# Nanobody substitutions against a BON domain-containing protein

The target was a BON domain-containing protein from Paracoccaceae.

Target sequence: MKKPIETPRNPMAAAPVNPPLVQPTDSALTGRVRQAIDGDGRLAGQNVTVAVRQGCVMLTGAVSKEFLRLLADARAGGVPGVLVVMNQLGVLQEGPMRQGPV

Starting nanobody, numbered sequentially along the chain: QVQLVESGGGLVQPGGSLRLSCAASGFTFSDYDFNWYRQVPGQGLEWVTSILNDGLVLYADSVKGRFTVSRDNPKSTVSLQMNSLKPEDTGVYYCMAETEADVDIEHWGQGTQVTVSS

Structure prediction before any mutation:
Amino acid sequence: MKKPIETPRNPMAAAPVNPPLVQPTDSALTGRVRQAIDGDGRLAGQNVTVAVRQGCVMLTGAVSKEFLRLLADARAGGVPGVLVVMNQLGVLQEGPMRQGPV
Amino acid sequence: QVQLVESGGGLVQPGGSLRLSCAASGFTFSDYDFNWYRQVPGQGLEWVTSILNDGLVLYADSVKGRFTVSRDNPKSTVSLQMNSLKPEDTGVYYCMAETEADVDIEHWGQGTQVTVSS
């Protein structure tokens, strides 16, 4: 746990002064997050849109179950270089689990 | 043949604890994700928690901080420790197994009754 405490995140990349920084670009990080989500077969066919800005990942769209919303969040947050995940996914409640066991 | 057998349910007072167990056989346990669902009277099935084959755990908001799921791959068992139980936790708890390679196939146990009542 390096930095994040309960405090709001500063836009830490707001003032670069051309130092030799080792940071992924937003485009590179977007690709890694996209791959982490696409690599999980349980998320296949779900409407998850990824946007990245300065290490902040925003997830938008909709998934069919709350479990999937949390799974997408966890997969995105596990990508190196992600500082925070803003999970704005909706959950479509149409009762696909009425056909439980038996 | 795949079998899942839940156990550990019972009657408990609000604030109490129970530990559910799901014994699995008939497949390579470590390849599967395991899920707990509960059937609450009047609401159908509700997802409670999952533990994925890589060890990632996820909890519904209604149980986070009170329930802990774990798996023991050598013993082919999944456990659900339920603390600070509330009357709204009452229901039949089902263990369900699936693999991300074939999410259309769900293996369900027969369920175990949990009743939280004063």
């Amino acid at each position: 746990m390096k930095k994040p405490i309960e405090t709001p995140r500063n836009p830490m990349a707001a003032a670069p002064v051309n130092p030799p920084l080792v940071q992924p670009t937003d485009s590179a990080l977007t690709g890694r997050v996209r791959q982490a989500i696409d690599g999980d077969g349980r998320l296949a066919g779900q409407n998850v849109t990824v946007a990245v800005r300065q290490g902040c990942v925003m997830l938008t769209g909709a998934v069919s179950k709350e479990f999937l919303r949390l799974l997408a969040d966890a997969r995105a947050g596990g990508v190196p270089g992600v500082l925070v995940v803003m999970n704005q996914l909706g959950v479509l409640q149409e009762g696909p689990m009425r056909q439980g066991p038996v | 043949q795949v079998q899942l057998v839940e156990s550990g349910g019972g009657l408990v007072q609000p604030g109490g604890s129970l530990r559910l167990s799901c014994a699995a056989s008939g497949f390579t346990f470590s390849d599967y994700d395991f899920n707990w669902y509960r059937q609450v009277p009047g609401q159908g099935l509700e997802w409670v928690t999952s533990i994925l084959n890589d060890g990632l755990v996820l909890y519904a908001d209604s149980v986070k901080g009170r329930f802990t799921v774990s798996r023991d791959n050598p013993k082919s068992t999944v456990s659900l420790q339920m603390n600070s139980l509330k009357p709204e936790d009452t229901g039949v708890y089902y263990c369900m197994a699936e693999t991300e390679a074939d999410v259309d196939i769900e293996h369900w146990g027969q369920g175990t009754q949990v009743t939280v009542s004063s």

Every structure and binding effect described here was predicted by computation, and none was measured.

1. We began with Asp33Glu/Leu52Tyr, and the predicted outcome was a large loss of affinity. In the starting nanobody, our first working design, Asp33 of CDR1 formed a salt bridge with target Arg42, while Leu52 of CDR2 brushed target Phe67, Leu71 and Arg75. The mutant could not be placed reliably on the target. Both side chains had grown, so either might have spoiled the fit.

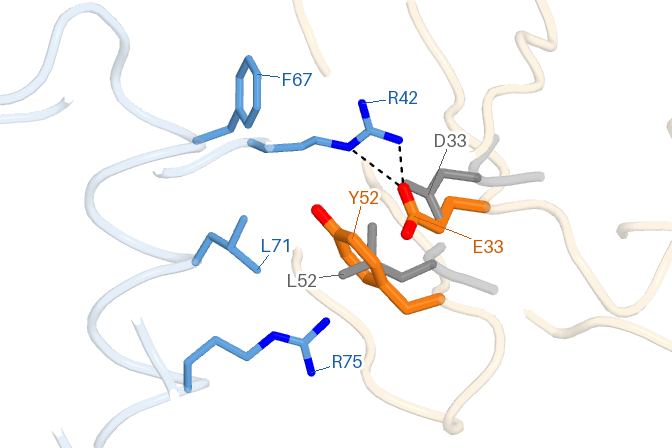
Asp33Glu/Leu52Tyr near target Arg42, Phe67, Leu71 and Arg75, with old side chains in gray, new ones in orange and target residues in blue. Each close-up shows one of several predicted models, with close polar atoms joined by dashes; the discussion ignores those that don't recur across predictions.

2. Predicted affinity for Val103Ile stayed about the same. This CDR3 valine had only grazed target Gly41 and Arg42, and isoleucine made no lasting contact. Elsewhere, binder Glu100 lost a hydrogen bond to the backbone of target Gly41, while an unfavorable approach between binder Asp61 and target Glu66 disappeared. These effects may have cancelled, and we kept valine.

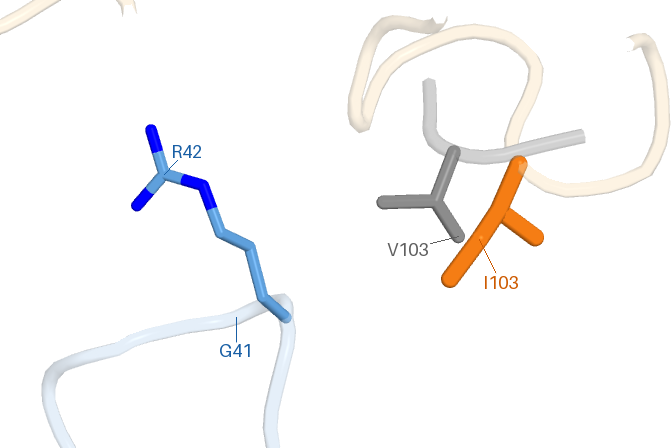
Val103Ile with target Gly41 and Arg42.

3. Glu98Pro was expected to come out ahead, and it became the working design. Neither residue at this CDR3 position touched the target steadily, but the pose shifted. Binder Asn35 now packed against target Phe67, and binder Asp104 hydrogen-bonded to target Ser64. Binder Leu56 left target Ala74, while binder Asp61 and Glu100 no longer sat near the like charges of target Glu66 and Asp40. Proline restricts the backbone, so it may have helped indirectly by shaping the loop.

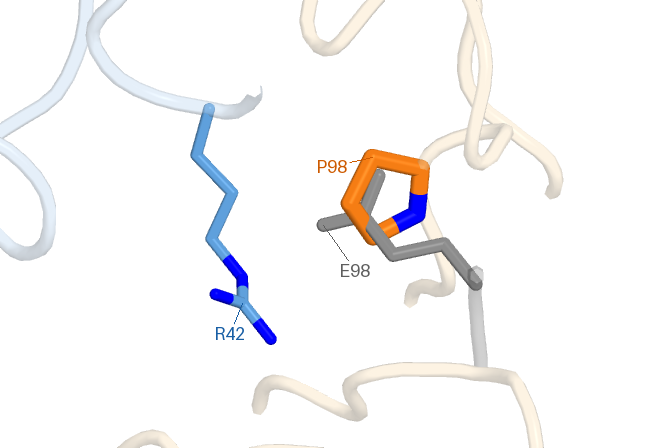
Glu98Pro with target Arg42.

4. Judged against the working design, Asn53Asp had a far looser predicted hold. In CDR2, a hydrogen bond to target Arg42 became a salt bridge, which sounds attractive. But the pose moved, and although binder Leu56 regained target Ala74, binder Asn35, Trp47 and Asp104 lost contact with target Phe67, Glu66 and Ser64, respectively. Perhaps another acid near binder Asp33 and Asp54 could pair with the arginine only at the expense of the wider fit.

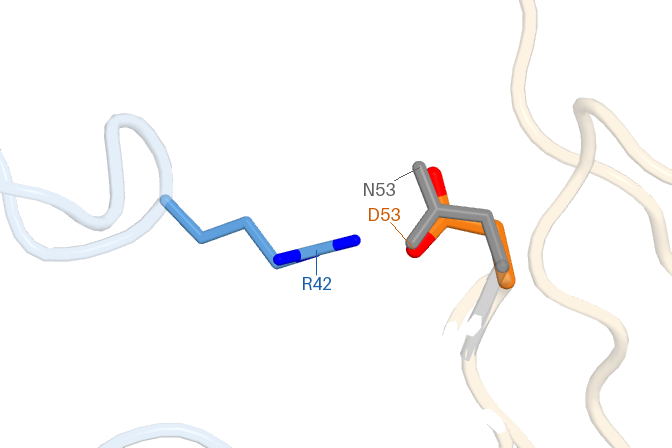
Asn53Asp with target Arg42.

5. Val103Ile, now on the Pro98 background, was computed to be roughly equivalent to the working design. Here valine already rested against Phe67 and Leu68 in a target helix. Isoleucine kept these contacts and also reached target Arg42, but binder Glu106 lost its salt bridge with target Arg98. The extra carbon was accommodated without a clear benefit, so valine stayed.

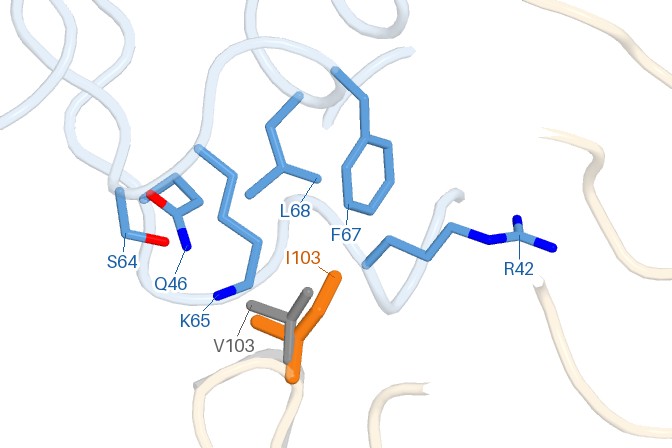
Val103Ile among target Arg42, Gln46, Ser64, Lys65, Phe67 and Leu68.

6. The Val103Tyr mutant was predicted to bind less tightly than the working design. Tyrosine gave up valine's packing on target Phe67 and Leu68 and found no steady partner. Binder Asn35, Ser50 and Leu58 also came away from Phe67, although binder Leu56 gained target Ala74. A site that accepted valine or isoleucine apparently could not accommodate a large ring with a polar tip.

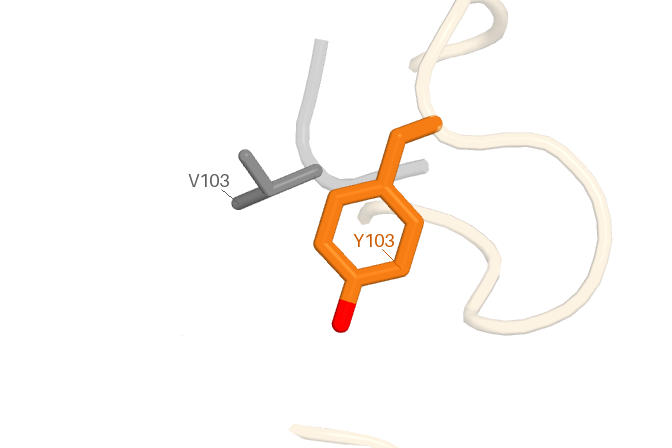
Val103Tyr, with the old binder laid onto the new pose and no target residue close enough to be drawn.

7. For Leu56Phe/Val103Ile, the prediction was a gain of affinity, and both substitutions entered the working design. Leu56 in CDR2 had only skimmed target Leu71 and Arg75, whereas phenylalanine lay against Leu71 and Ala74, a nonpolar helical surface suited to a broad ring. Ile103 again added target Arg42 to its contacts, and binder Asp54 lost its salt bridge with target Arg75. Since Val103Ile alone had been neutral on this background, Phe56 was the likelier source of the gain, though it was never tried alone.

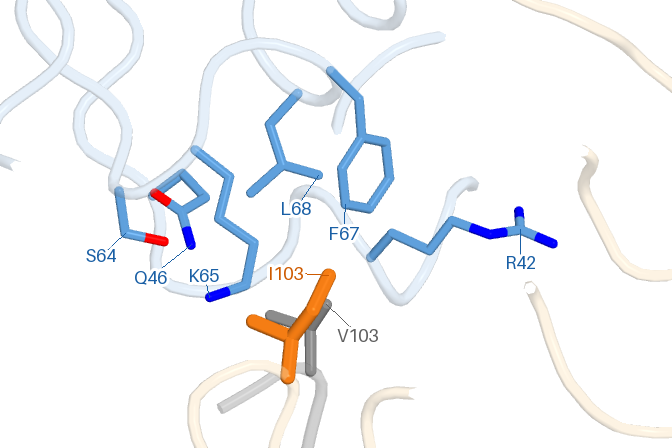
The Val103Ile substitution of this mutant, among target Arg42, Gln46, Ser64, Lys65, Phe67 and Leu68.

8. Predicted affinity went up with Ser50Val, which we carried forward. Both side chains at this CDR2 position touched target Phe67, but valine offered the ring a wholly nonpolar surface in place of a hydroxyl. Binder Leu58 let go of Phe67, while CDR3 engaged further: Pro98 met that ring, Met96 packed against target Lys65, and Ile103 formed a backbone hydrogen bond with the same lysine. A better fit around Phe67 may have allowed the loop to settle.

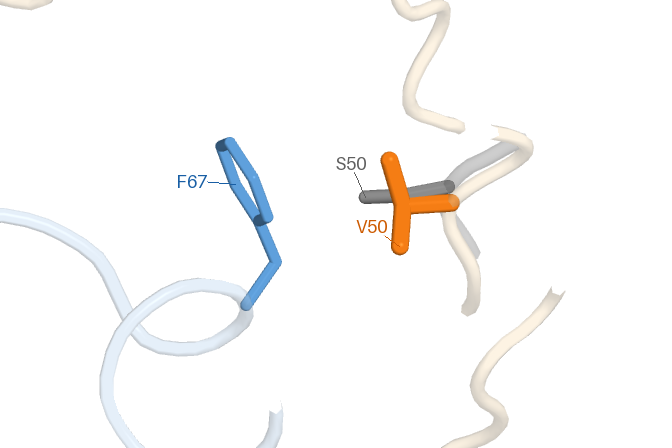
Ser50Val with target Phe67.

9. Asn35Val/His107Lys was expected to fall far behind the working design. Position 35 in CDR1 still touched target Phe67, and position 107 in CDR3 had no stable contact before or after. The pose shifted, however, bringing binder Asp33, Val50 and Leu52 against target Phe67, Leu70 and Ala74, respectively. Asp33 lost its packing on target Arg42, and framework Trp47 left target Glu66 and Phe67. That exchange seemed costly, but we could not assign it to either substitution.

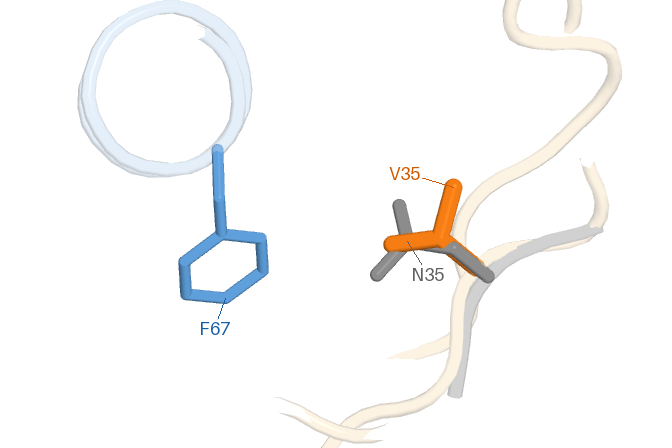
Asn35Val with target Phe67, the old binder laid onto the new pose.

10. The modelled hold of Val50Ile/Leu52Gly was much looser than that of the working design. In CDR2, Val50 had rested on target Phe67, and Leu52 by now lay against both Arg42 and Phe67. No dependable binding arrangement emerged for the mutant. Glycine removed the side chain linking those target residues, and isoleucine may have crowded the ring, but their effects were not separated.

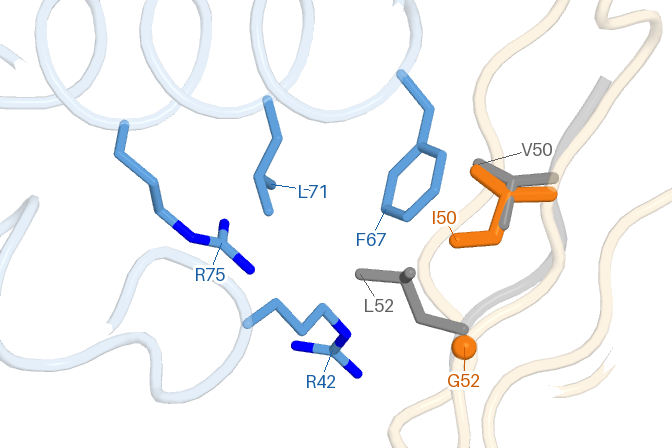
Val50Ile/Leu52Gly near target Arg42, Phe67, Leu71 and Arg75.

11. Asp33Asn/Asp104Tyr came out far worse in the calculation. Binder Asp33 had formed a salt bridge with target Arg42, while Asp104 in CDR3 had formed one with target Lys65 and hydrogen-bonded to Ser64. The mutant's position on the target was uncertain. Removing the negative charge opposite each of these basic loop residues was a plausible cause, although either substitution might have dominated.

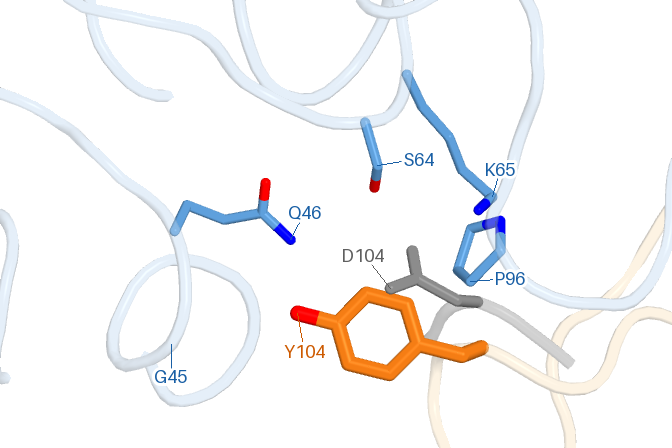
Asp104Tyr near target Gly45, Gln46, Ser64, Lys65 and Pro96, with the mutant laid onto the earlier design's pose.

12. With Asn35Asp, the complex was predicted to be much weaker, and no trustworthy pose was found. Binder Asn35 had packed against target Phe67. Aspartate is nearly the same size, so charge was the likely problem: burying a carboxylate beside an aromatic ring strips away its water without supplying a partner.

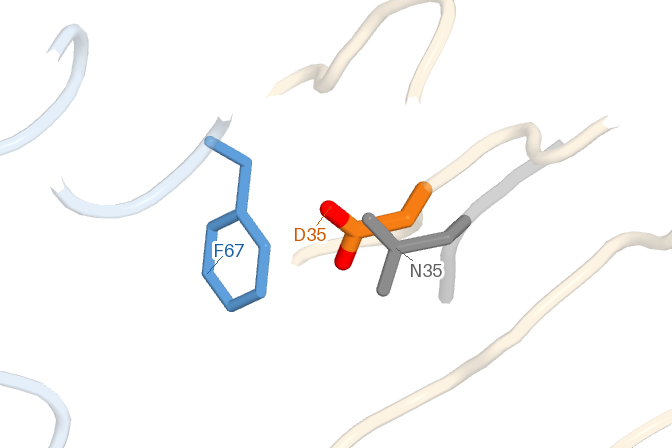
Asn35Asp with target Phe67.

13. The predicted result for Asp33Glu/Val50Ile was a steep loss of affinity. Binder Ile50 still contacted target Phe67, but Glu33 hardly reached target Arg42, and the salt bridge was gone. Binder Leu52 and Asn53 also lost that arginine, and Phe56 left target Leu71. Keeping the negative charge had not preserved the pairing. Glutamate may have been too long, or the larger Ile50 may have displaced its neighbors.

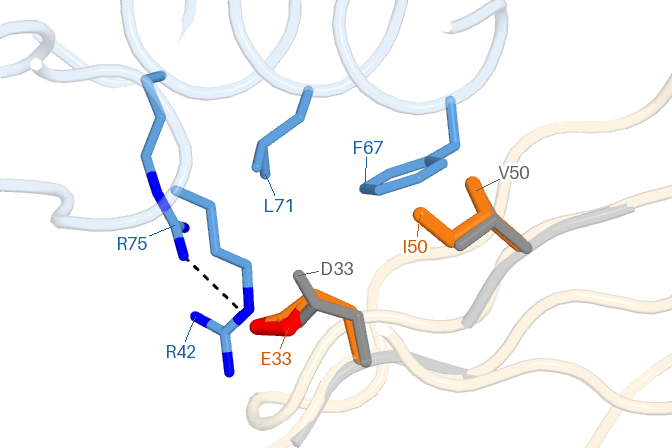
Asp33Glu/Val50Ile near target Arg42, Phe67, Leu71 and Arg75, with the old binder laid onto the new pose.

14. Predicted affinity dropped sharply for Asp33Pro/His107Trp, and the model could not settle on a convincing complex. Proline removed the charge that binder Asp33 had presented to target Arg42 and constrained the CDR1 backbone. Binder His107 had made no steady contact, which made position 33 the more obvious suspect, though a bulky tryptophan could also have disturbed CDR3.

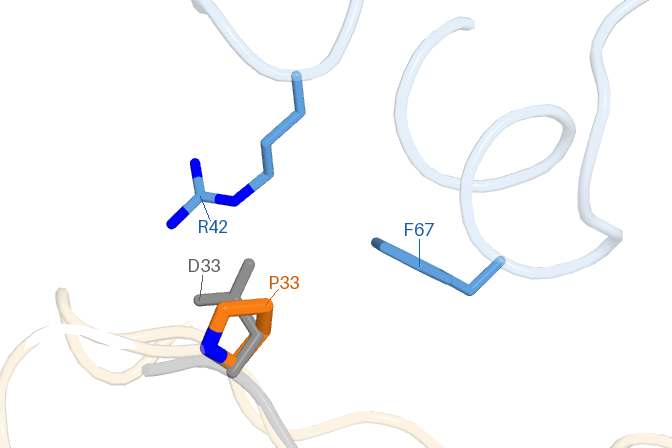
Asp33Pro near target Arg42 and Phe67, with the mutant laid onto the earlier design's pose.

15. Asn53Asp/Ile103Leu was expected to trail the working design by a wide margin. Binder Asp53 again replaced a hydrogen bond to target Arg42 with a salt bridge. Binder Ile103 had packed against target Arg42, Phe67 and Leu68 and made a backbone hydrogen bond with Lys65, whereas leucine merely grazed that lysine. Binder Met96 lost Lys65 too. Leucine's different branching may have fitted poorly, but Asn53Asp had already been damaging by itself.

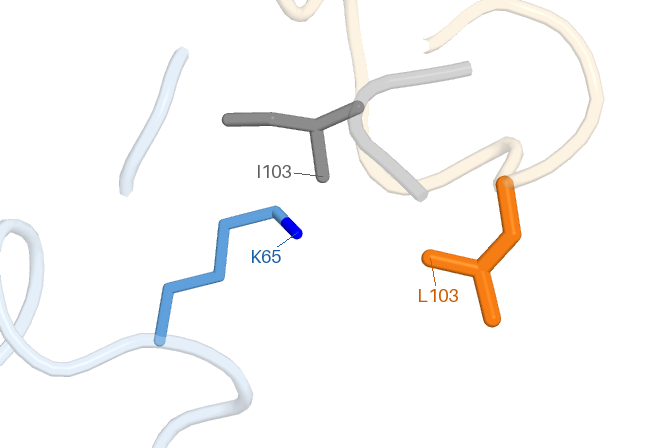
Ile103Leu with target Lys65, the old binder laid onto the new pose.

16. Against the working design, Val50Lys/Tyr59Arg had a far weaker predicted grip and no well-defined placement. In CDR2, Val50 had packed on target Phe67, while Tyr59 had only lightly touched target Leu70. Lysine put a long, charged chain where a compact nonpolar one had fitted, which probably hurt, although arginine may have contributed.

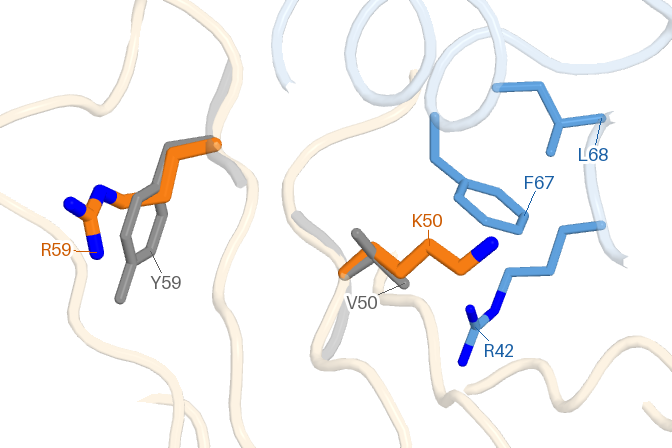
Val50Lys/Tyr59Arg near target Arg42, Phe67 and Leu68, with the mutant laid onto the earlier design's pose.

17. Leu52Trp was computed to be far worse, with no reliable pose. Binder Leu52 had fitted against target Arg42 and Phe67, and the much larger indole probably lacked room there. Together with the paired substitutions to tyrosine and glycine, this suggested a preference for a medium-sized aliphatic side chain.

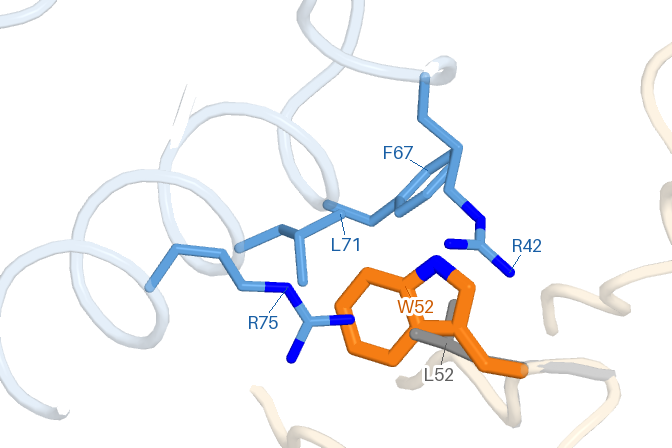
Leu52Trp near target Arg42, Phe67, Leu71 and Arg75, with the mutant laid onto the earlier design's pose.

The best design overall was therefore mutant 8, carrying Ser50Val/Leu56Phe/Glu98Pro/Val103Ile. It was predicted to bind far better than the starting nanobody, with a confidently modelled interface.

Final sequence: QVQLVESGGGLVQPGGSLRLSCAASGFTFSDYDFNWYRQVPGQGLEWVTVILNDGFVLYADSVKGRFTVSRDNPKSTVSLQMNSLKPEDTGVYYCMAPTEADIDIEHWGQGTQVTVSS

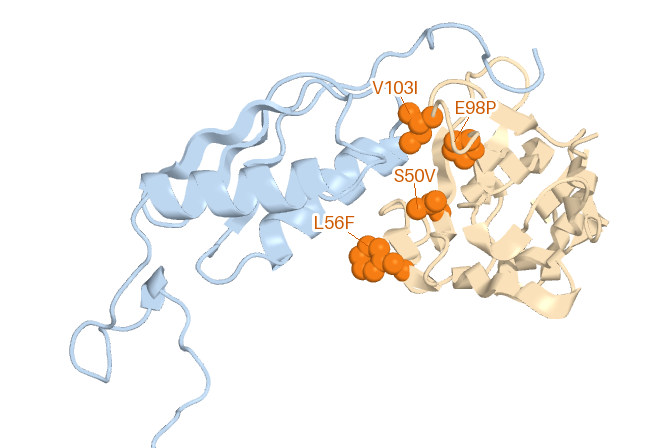
The whole final complex, with the target in pale blue, the binder in pale orange and side chains that differ from the start as orange spheres.

So what did this target want? The predictions favored a close, uncharged fit around its Phe67, supplied by binder Asn35, Trp47, Val50, Leu52, Pro98 and Ile103. Valine did better than serine at 50, proline did better than glutamate at 98, and either valine or isoleucine suited 103. Farther along the target helix, they favored larger nonpolar side chains, with binder Phe56 covering Leu71 and Ala74, and binder Leu58 covering Leu70 and Leu71.

The target's basic loop residues called for carefully placed polar partners. Its Arg42 paired with an acidic Asp33 and a neutral Asn53 on the binder. Every mutant that replaced Asp33 fared much worse in the predictions, although each carried a second substitution. Target Lys65 formed salt bridges with binder Asp104 and Glu106 and packed against Met96, while Asp104 also hydrogen-bonded to target Ser64.

The predictions argued against charge beside target Phe67, large aromatic rings at binder positions 52 and 103, and aspartate at binder position 53, where a new salt bridge came at the cost of the surrounding fit.